User: The target is a WG repeat-containing protein from unclassified Acidobacteriota.

Target sequence: MNRRRPAALAVLYLLLGIGCGRGRSGASALFPAPQGTSWGFIDNRGKTVIAPRFEAALPYSEGLAGVKREGRWGYIDRNGSEVIPIRYRAVQSFRNGVAIVDTGLPDHPVGVIDTSGSWVTPPLFRSLSAADGPDGLLLGQKEPAEGSGFYDRSGKLVLGPYFLAFPFVQGRARVKTGEGASSDDWLIDASGTLLPKKPVVLDGIRFSEGLMAIRQDRKLGYMDLDGNIAIEPRYDQGGEFAESFAAVQLEGHWMFIDKSGAVTAEFPAGVAFAEPLSDGLSLVSADRDQPGRKYGYVDPNGKWAIKPMWDDAQPFHEGLAYVGTWKAGKTAYIDHKGRIIWEGRNAQPGILVFRK

Starting minibinder: MKKKIKDKLNDNGEVSIKLDLEDSEYEFGDVDIRVYKGVVFIYYGGYLYPLEVDEDDDVYLRIKEMPNYATIEVRINDRYKRITFNDYDYF

Predicted complex (target, then binder):
Amino acid sequence: MNRRRPAALAVLYLLLGIGCGRGRSGASALFPAPQGTSWGFIDNRGKTVIAPRFEAALPYSEGLAGVKREGRWGYIDRNGSEVIPIRYRAVQSFRNGVAIVDTGLPDHPVGVIDTSGSWVTPPLFRSLSAADGPDGLLLGQKEPAEGSGFYDRSGKLVLGPYFLAFPFVQGRARVKTGEGASSDDWLIDASGTLLPKKPVVLDGIRFSEGLMAIRQDRKLGYMDLDGNIAIEPRYDQGGEFAESFAAVQLEGHWMFIDKSGAVTAEFPAGVAFAEPLSDGLSLVSADRDQPGRKYGYVDPNGKWAIKPMWDDAQPFHEGLAYVGTWKAGKTAYIDHKGRIIWEGRNAQPGILVFRK
Amino acid sequence: MKKKIKDKLNDNGEVSIKLDLEDSEYEFGDVDIRVYKGVVFIYYGGYLYPLEVDEDDDVYLRIKEMPNYATIEVRINDRYKRITFNDYDYF
Repeated sequence: MNRRRPAALAVLYLLLGIGCGRGRSGASALFPAPQGTSWGFIDNRGKTVIAPRFEAALPYSEGLAGVKREGRWGYIDRNGSEVIPIRYRAVQSFRNGVAIVDTGLPDHPVGVIDTSGSWVTPPLFRSLSAADGPDGLLLGQKEPAEGSGFYDRSGKLVLGPYFLAFPFVQGRARVKTGEGASSDDWLIDASGTLLPKKPVVLDGIRFSEGLMAIRQDRKLGYMDLDGNIAIEPRYDQGGEFAESFAAVQLEGHWMFIDKSGAVTAEFPAGVAFAEPLSDGLSLVSADRDQPGRKYGYVDPNGKWAIKPMWDDAQPFHEGLAYVGTWKAGKTAYIDHKGRIIWEGRNAQPGILVFRK
Repeated sequence: MKKKIKDKLNDNGEVSIKLDLEDSEYEFGDVDIRVYKGVVFIYYGGYLYPLEVDEDDDVYLRIKEMPNYATIEVRINDRYKRITFNDYDYF
């Protein structure tokens, strides 16, 4: 049961008359949906909007969806029109006006495009992990493989290189300056300034909602953006804060905590792990003997919203979640109550393609 | 030196492996794994997920690959983590 209530915020929304449905999720939400070996897109009611004709499809982001045809990737708009020509070996979805693309060139295949498909950064990189850092910094590797750095859009090194680096989130990035020891783990700000080290081990890879997981004496807690311990280390496992809560585990029992560390809900018994809340639900595995055997979803009150039944599942986004059964070869989109909104009858088999 | 993982699927369409935590490389399908200096680097479709491990950890991966995403469940000793490589994760 959620003890913490943002009554002031909820009252403000009600008093302002912020309407429901005015573009929050309406016809703009499209979901990639397979039929046989071909992908198209459905709306949130399961109605086909883009007929299946692609070998693979990414979700729409910023009005464009990555799609694969004849072994190559490009982007289509919401009408299914090819806006960015199908030519890339691999693409990522657009984020903050840019997308990372892999051209397939032999040495430095990776660059960054804008929503018109024009180069923001031509292929100058061996790999990129992020392209929307502070001032447009790119995170990746341009030169021999031992380090990551932050580069400007011209391909000039600005911060680093580091042995390991994670994307900037909320003005902070985790970096590892040397191999192995926790003494080489640092947080940096956007100027590359090392923040003062605390007597903790960084456990999270990024900040989320102002908090980042840390460990002390092998117990998990959370620190804030200033490096102060916000939630004292006491848990065995835990995830990122999302939608005001984090799922944490102590002695085999999963629960939600708020940003003060107060327990707000206890999960049902038998949960093996839980993912952060996404679109109101936490994806969980309910079989502690084997990871990922059956998936379900828990609501913010720690109650089953969808009891474990799926062999594979994704977090909810925009009202639907993509789920499947391996033995039947079925895939589906389900709503928050587990109702099947769309069902794939000739979906891709759930087998691994073991190759490179 | 790359290690190719046998592509035997279990009854649930999955491959499970135990990682050798010495520096090594593994591949199966479009998923590449590089173990290097205490970090397990998992690559899929241009995404990268680094997973830090201790020298004495038992690390098991259970991997499923779909046309537009991969799901990797990781067990480190008694802890479990699920990694989904798709548009929503941006790694």

Model: Every structure and binding outcome here is predicted, not measured.

User: Do glutamate in place of Asp32, serine in place of Glu65 and phenylalanine in place of Lys81 strengthen the binder's hold?

Model: Yes, predicted binding strengthens, making this the current lead. Position 32 stays off the target, position 65 trades light contact with target Ile351 and Leu352 for Gln348, and Phe81 grazes target Phe273. The pose shifts, and binder Met1 and Lys3 pair backbones with target Lys356 and Phe354. That pairing may explain the gain, but no single substitution can be credited.

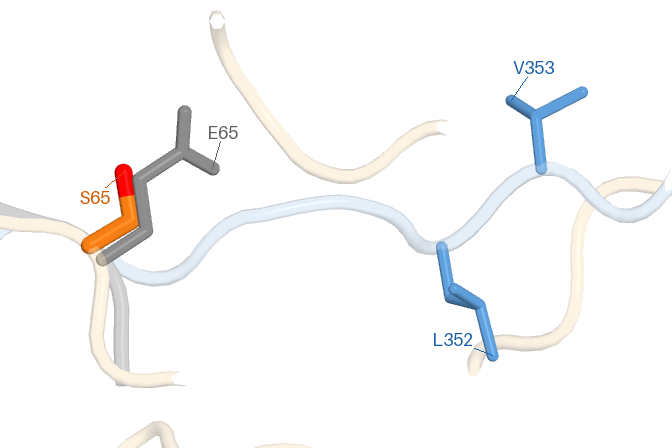
Serine (orange) in place of Glu65 (gray), with target Leu352 and Val353 (blue). In every panel, a dashed line is a polar contact in that particular model; the text follows the consensus of the predictions, so the two can differ.

User: Do asparagine in place of Asp20, asparagine in place of Tyr26 and leucine in place of Phe28 strengthen or weaken the complex?

Model: They weaken it greatly in the prediction, leaving no reliable pose. In the current lead, Asp20 forms a salt bridge with target Lys356, Tyr26 rests on target Phe354, and Phe28 covers target Gly350 through Leu352. Removing the charge and both rings probably loosens that largely hydrophobic stretch.

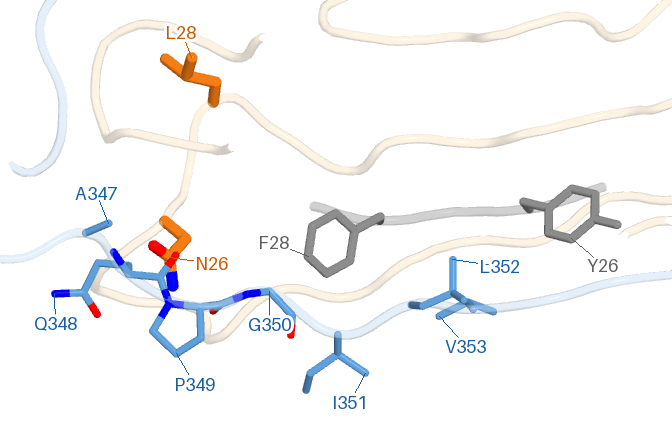
Leucine in place of Phe28 and asparagine in place of Tyr26, overlaid on the earlier pose, with target Ala347 through Val353.

User: Do isoleucine in place of Lys4, threonine in place of Ile5 and serine in place of Tyr69 weaken or strengthen binding?

Model: They weaken predicted binding, and the binder sits differently. Position 4 leaves target Val353, and position 5 loses its backbone pairing with target Leu352. Tyr69 hydrogen-bonds to target Asp312 and lies against Gln314 and Tyr322, whereas serine, probably too short, holds none of them.

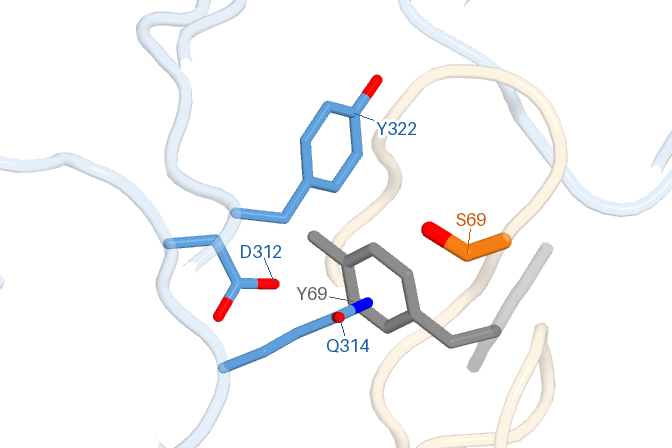
Serine in place of Tyr69, with target Asp312, Gln314 and Tyr322.

User: Do arginine in place of Lys4, arginine in place of Tyr36 and aspartate in place of Tyr90 push affinity up or down?

Model: Down, as modelled, with a different pose. Position 4 gives up target Val353 for a brush with Lys356, position 36 loses its faint contact with target Phe163, and position 90 loses its backbone hydrogen bond to target Arg95. Any of these could contribute.

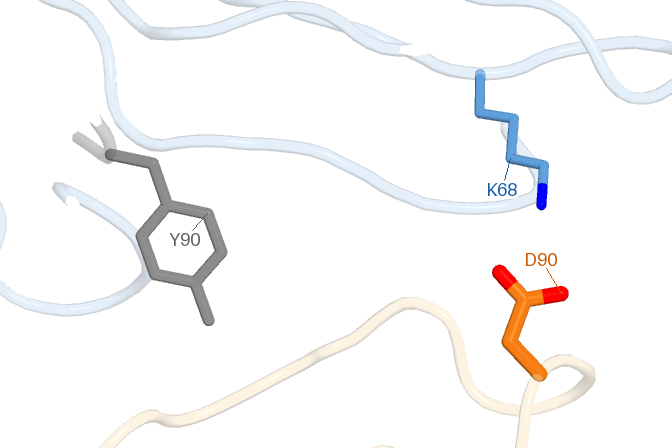
Aspartate in place of Tyr90, with the old binder overlaid on the new pose and target Lys68 drawn.

User: How would you describe the impact of glutamate in place of Lys4, threonine in place of Ser24 and glutamate in place of Pro50?

Model: Negative, by prediction. Pro50 sits against target Leu164 and Phe166, a greasy patch likely to disfavor charge. Glu50 loses Phe166, though it forms a salt bridge with target Arg3. Glu4 keeps target Val353, but Thr24 leaves target Phe354, and the shifted pose undoes the backbone pairing of binder Met1, Lys3 and Ile5.

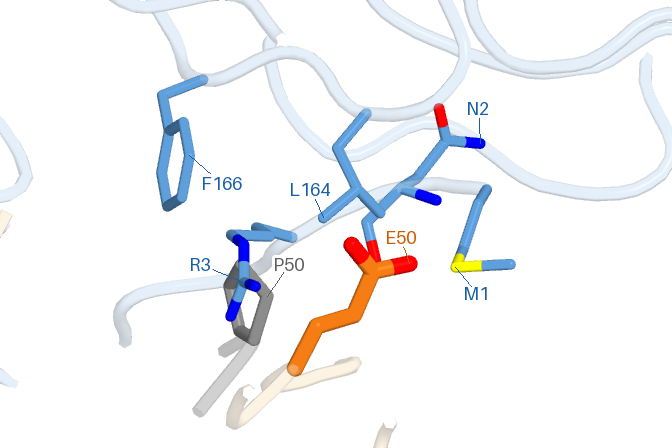
Glutamate in place of Pro50, with target Arg3, Leu164 and Phe166.

User: Would aspartate in place of Asn12, leucine in place of Phe85 and lysine in place of Tyr90 hurt binding?

Model: Yes, they are predicted to hurt. Position 12 loosens against target Trp326, position 90 loses target Arg95, and position 85 has no lasting contact either way. The pose shifts and the binder's N-terminal backbone pairing again comes apart, so the cost may be partly indirect.

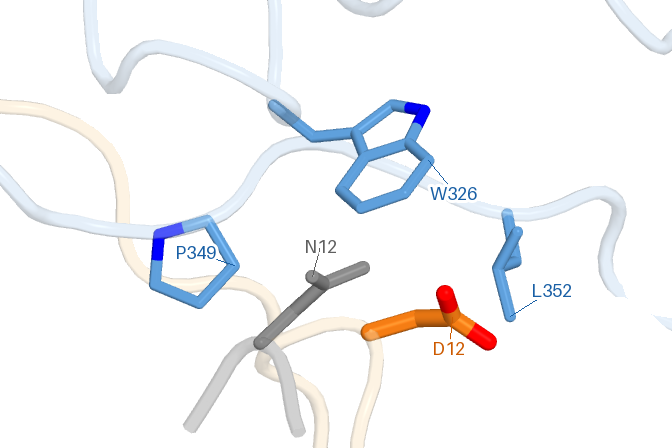
Aspartate in place of Asn12, with the old binder overlaid on the new pose and target Trp326, Pro349 and Leu352 drawn.

User: Does arginine in place of Gly45 strengthen binding?

Model: Yes, predicted binding is much stronger, and this becomes the current lead. Glycine offers only a backbone hydrogen bond to target Gln92. Arginine reaches target Leu58 and hydrogen-bonds to the backbone of target Val91, while binder Gly46 takes over the Gln92 bond. Its long stem and hydrogen-donating tip probably supply a grip that glycine cannot.

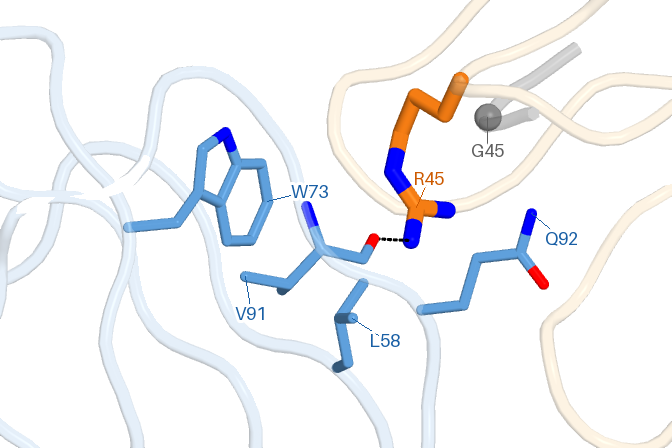
Arginine in place of Gly45, with target Leu58, Trp73, Val91 and Gln92.

User: Do tyrosine in place of Asp20, tryptophan in place of Glu25 and glutamine in place of Tyr88 strengthen or weaken the complex?

Model: Neither, in the prediction, so the current lead stays. Positions 20 and 25 lose salt bridges to target Lys356 and Arg355, while Gln88 keeps tyrosine's contacts with target Pro59 and His317. Those bridges may be dispensable, or offset as binder Asp89 settles against target Pro315 and His317.

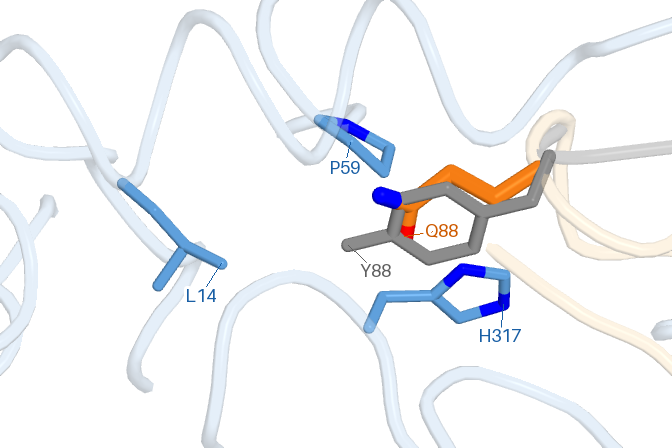
Glutamine in place of Tyr88, with target Pro59 and His317.

User: Do serine in place of Glu27, glutamine in place of Glu52 and aspartate in place of Thr84 weaken or strengthen binding?

Model: Predicted binding holds steady, and they are not kept. Ser27 preserves the backbone pairing with target Val353. Gln52 exchanges salt bridges to target Arg174 and Lys176 for hydrogen bonds to Lys176 and Asp185, perhaps breaking even by easing repulsion from Asp185. Asp84 brings a like charge near target Glu275.

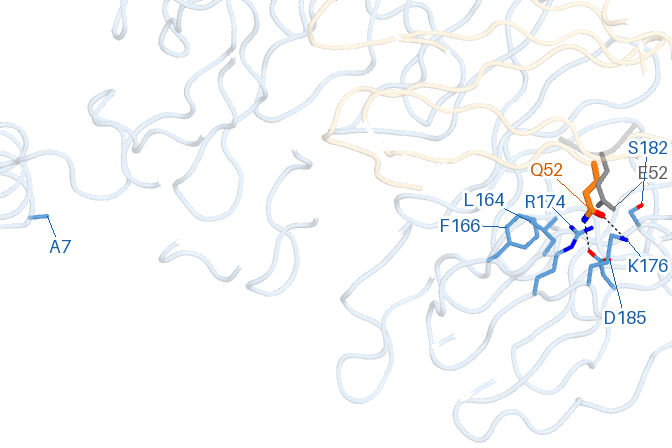
Glutamine in place of Glu52, with target Arg174, Lys176 and Asp185.

User: Do glutamine in place of Leu9, isoleucine in place of Lys37 and isoleucine in place of Val53 push affinity up or down?

Model: Neither direction, as computed, so the current lead stands. Ile37 still touches target Glu179 without lysine's salt bridge, suggesting that bridge is not essential. Position 9 loses only a glancing contact with target Gly350, and position 53 remains off the interface.

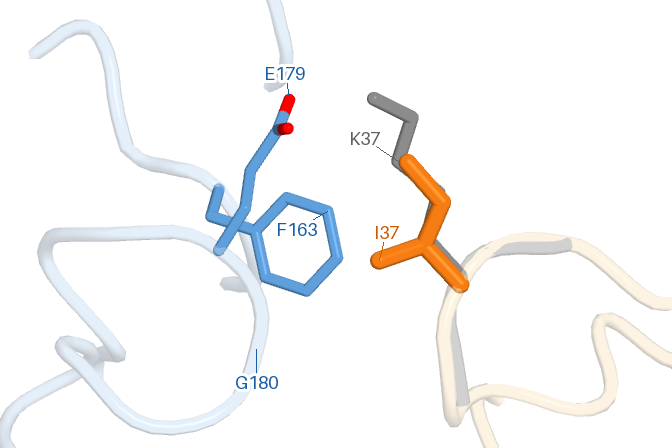
Isoleucine in place of Lys37, with target Phe163 and Glu179.

User: What is the impact of phenylalanine in place of Tyr88?

Model: Negative, according to the prediction. Both rings lie against target Pro59 and His317, so local contacts do not explain it. Elsewhere, binder Lys4 and Met66 lose target Ile351 and Asn346, respectively. Since the candidate carrying glutamine here holds steady, a polar tip may matter.

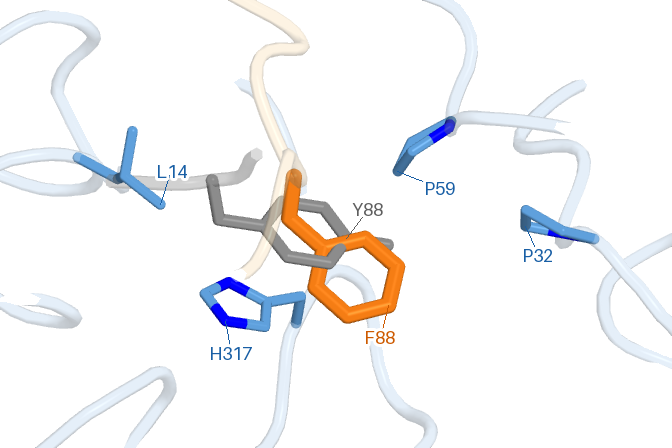
Phenylalanine in place of Tyr88, with target Pro32, Pro59 and His317.

User: Would aspartate in place of Met66, lysine in place of Tyr69 and aspartate in place of Tyr90 hurt how the binder sticks?

Model: Yes, weaker binding is expected. Lys69 and Asp90 gain salt bridges to target Asp312 and Arg95 but lose target Tyr322 and Pro167. Asp66 hydrogen-bonds to target Asn346 but leaves Gln348, and binder Lys64 loses its own bridge to Asp312. The new charge pairs apparently cannot repay the lost packing.

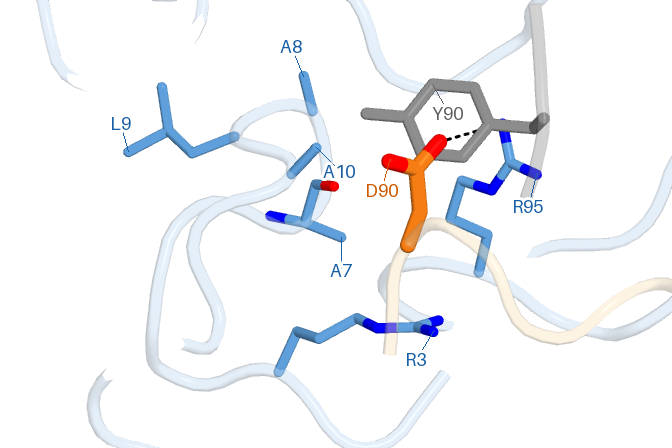
Aspartate in place of Tyr90, with the old binder overlaid on the new pose and target Arg3 and Arg95 drawn.

User: Do leucine in place of Asp56, glutamine in place of Tyr69 and tyrosine in place of Arg82 strengthen binding?

Model: No, predicted binding is far weaker, with no trustworthy pose. Asp56 has no stable target contact to lose, but Arg82 pairs with target Glu275, hydrogen-bonds to the Ala313 backbone and leans on Phe273 and Leu283. Replacing it along with Tyr69 plausibly removes neighboring anchors.

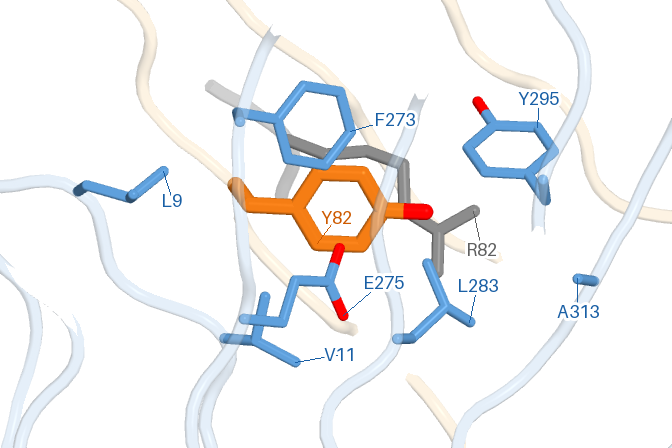
Tyrosine in place of Arg82, overlaid on the earlier pose, with target Phe273, Glu275, Leu283 and Ala313.

User: Do tyrosine in place of Arg62, arginine in place of Lys64 and asparagine in place of Glu73 strengthen or weaken the complex?

Model: They strengthen the modelled complex, and this becomes the current lead. Tyr62 removes a positive charge beside target Arg293, and Arg64 keeps the salt bridge to target Asp312. Asn73 gives up a bridge to Arg293 but still touches it and hydrogen-bonds to target Tyr295. Binder Asn12 also gains a bond to the Arg293 backbone. Reduced repulsion may help, though no substitution is isolated.

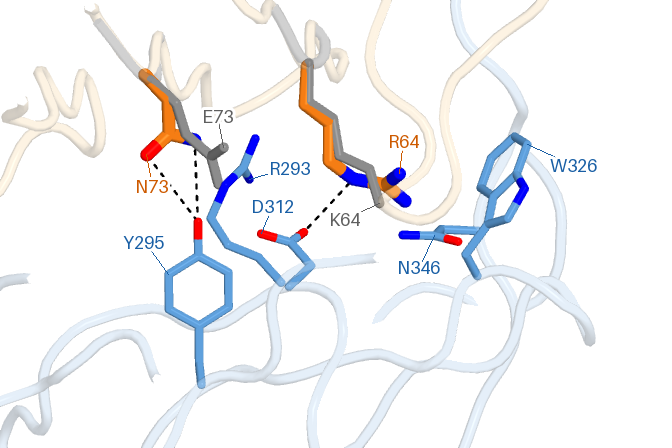
Arginine in place of Lys64 and asparagine in place of Glu73, with target Arg293, Tyr295 and Asp312.

User: Do isoleucine in place of Leu9, tryptophan in place of Met66 and methionine in place of Tyr69 weaken or strengthen binding?

Model: They weaken predicted binding sharply. Ile9 loses target Pro349 and only skims Trp326. Met69 keeps target Gln314 but loses Tyr322 and the hydrogen bond to Asp312, which binder Trp66 now takes. The pose shifts, perhaps because tryptophan's bulk compounds the loss of tyrosine.

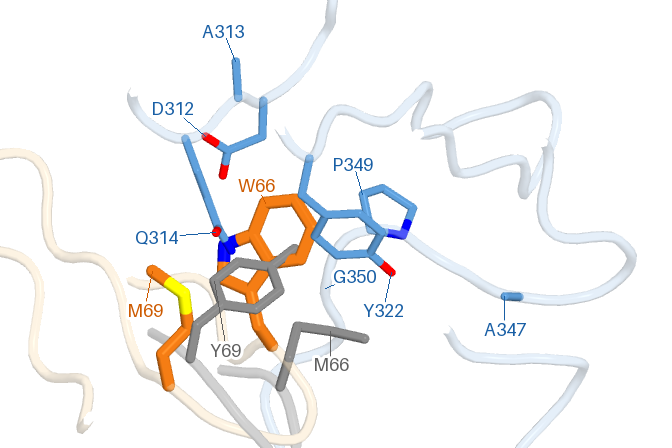
Tryptophan in place of Met66 and methionine in place of Tyr69, with target Asp312, Gln314, Tyr322 and Pro349.

User: Does arginine in place of Tyr69 push affinity up or down?

Model: Down, in the prediction. Arginine keeps target Gln314 and Tyr322 and forms a salt bridge with Asp312, which looks favorable locally. But the pose shifts, and binder Asn12 and Glu14 lose their bonds to target Arg293. Tyrosine's rigid ring and hydroxyl may seat the binder better than a flexible chain does.

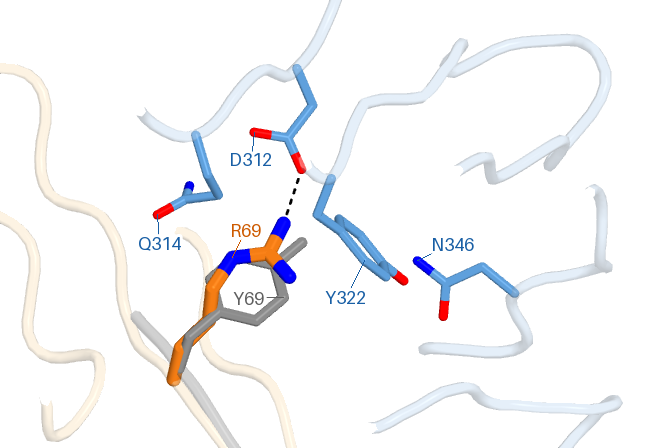
Arginine in place of Tyr69, with target Asp312, Gln314 and Tyr322.

User: Which candidate is best overall, and what does this target want?

Model: The best carries Glu32, Arg45, Tyr62, Arg64, Ser65, Asn73 and Phe81, and is predicted to bind far better than the starting binder.

Its sequence: MKKKIKDKLNDNGEVSIKLDLEDSEYEFGDVEIRVYKGVVFIYYRGYLYPLEVDEDDDVYLYIRSMPNYATINVRINDRYFRITFNDYDYF

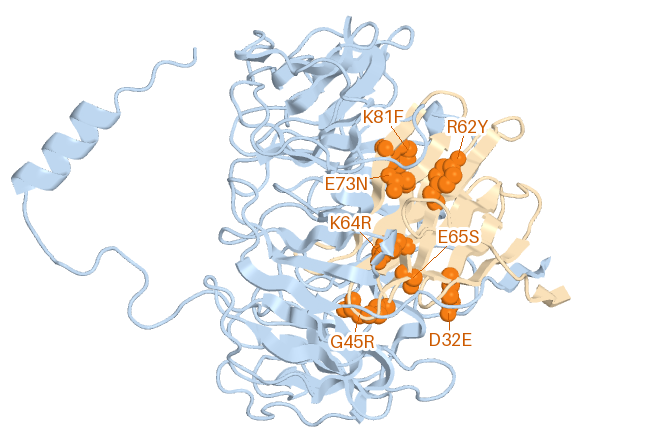
The final complex, with the target pale blue, the binder pale orange and the substituted side chains as orange spheres.

The predictions most clearly favor arginine at binder position 45, reaching target Leu58, Trp73 and Val91, and tyrosine at 69, against target Asp312, Gln314 and Tyr322. At 88, beside target Pro59 and His317, they prefer tyrosine to phenylalanine.

Evidence from combined substitutions is less certain. It favors backbone pairing with target Leu352 through Lys356, supported by aromatic rings at binder positions 26 and 28. It also favors keeping binder Pro50 on the target's Leu164 and Phe166 patch, binder Arg82 by target Glu275, and binder Tyr90 by target Arg95. A positive side chain at binder position 64 appears to suit target Asp312, and a neutral one at 62 suits target Arg293.

The salt bridges from binder positions 20, 25, 37 and 52 look negotiable. The predictions argue against replacing Tyr69, trading packed side chains for new charge pairs, and disturbing the backbone pairing of the binder's N-terminal strand.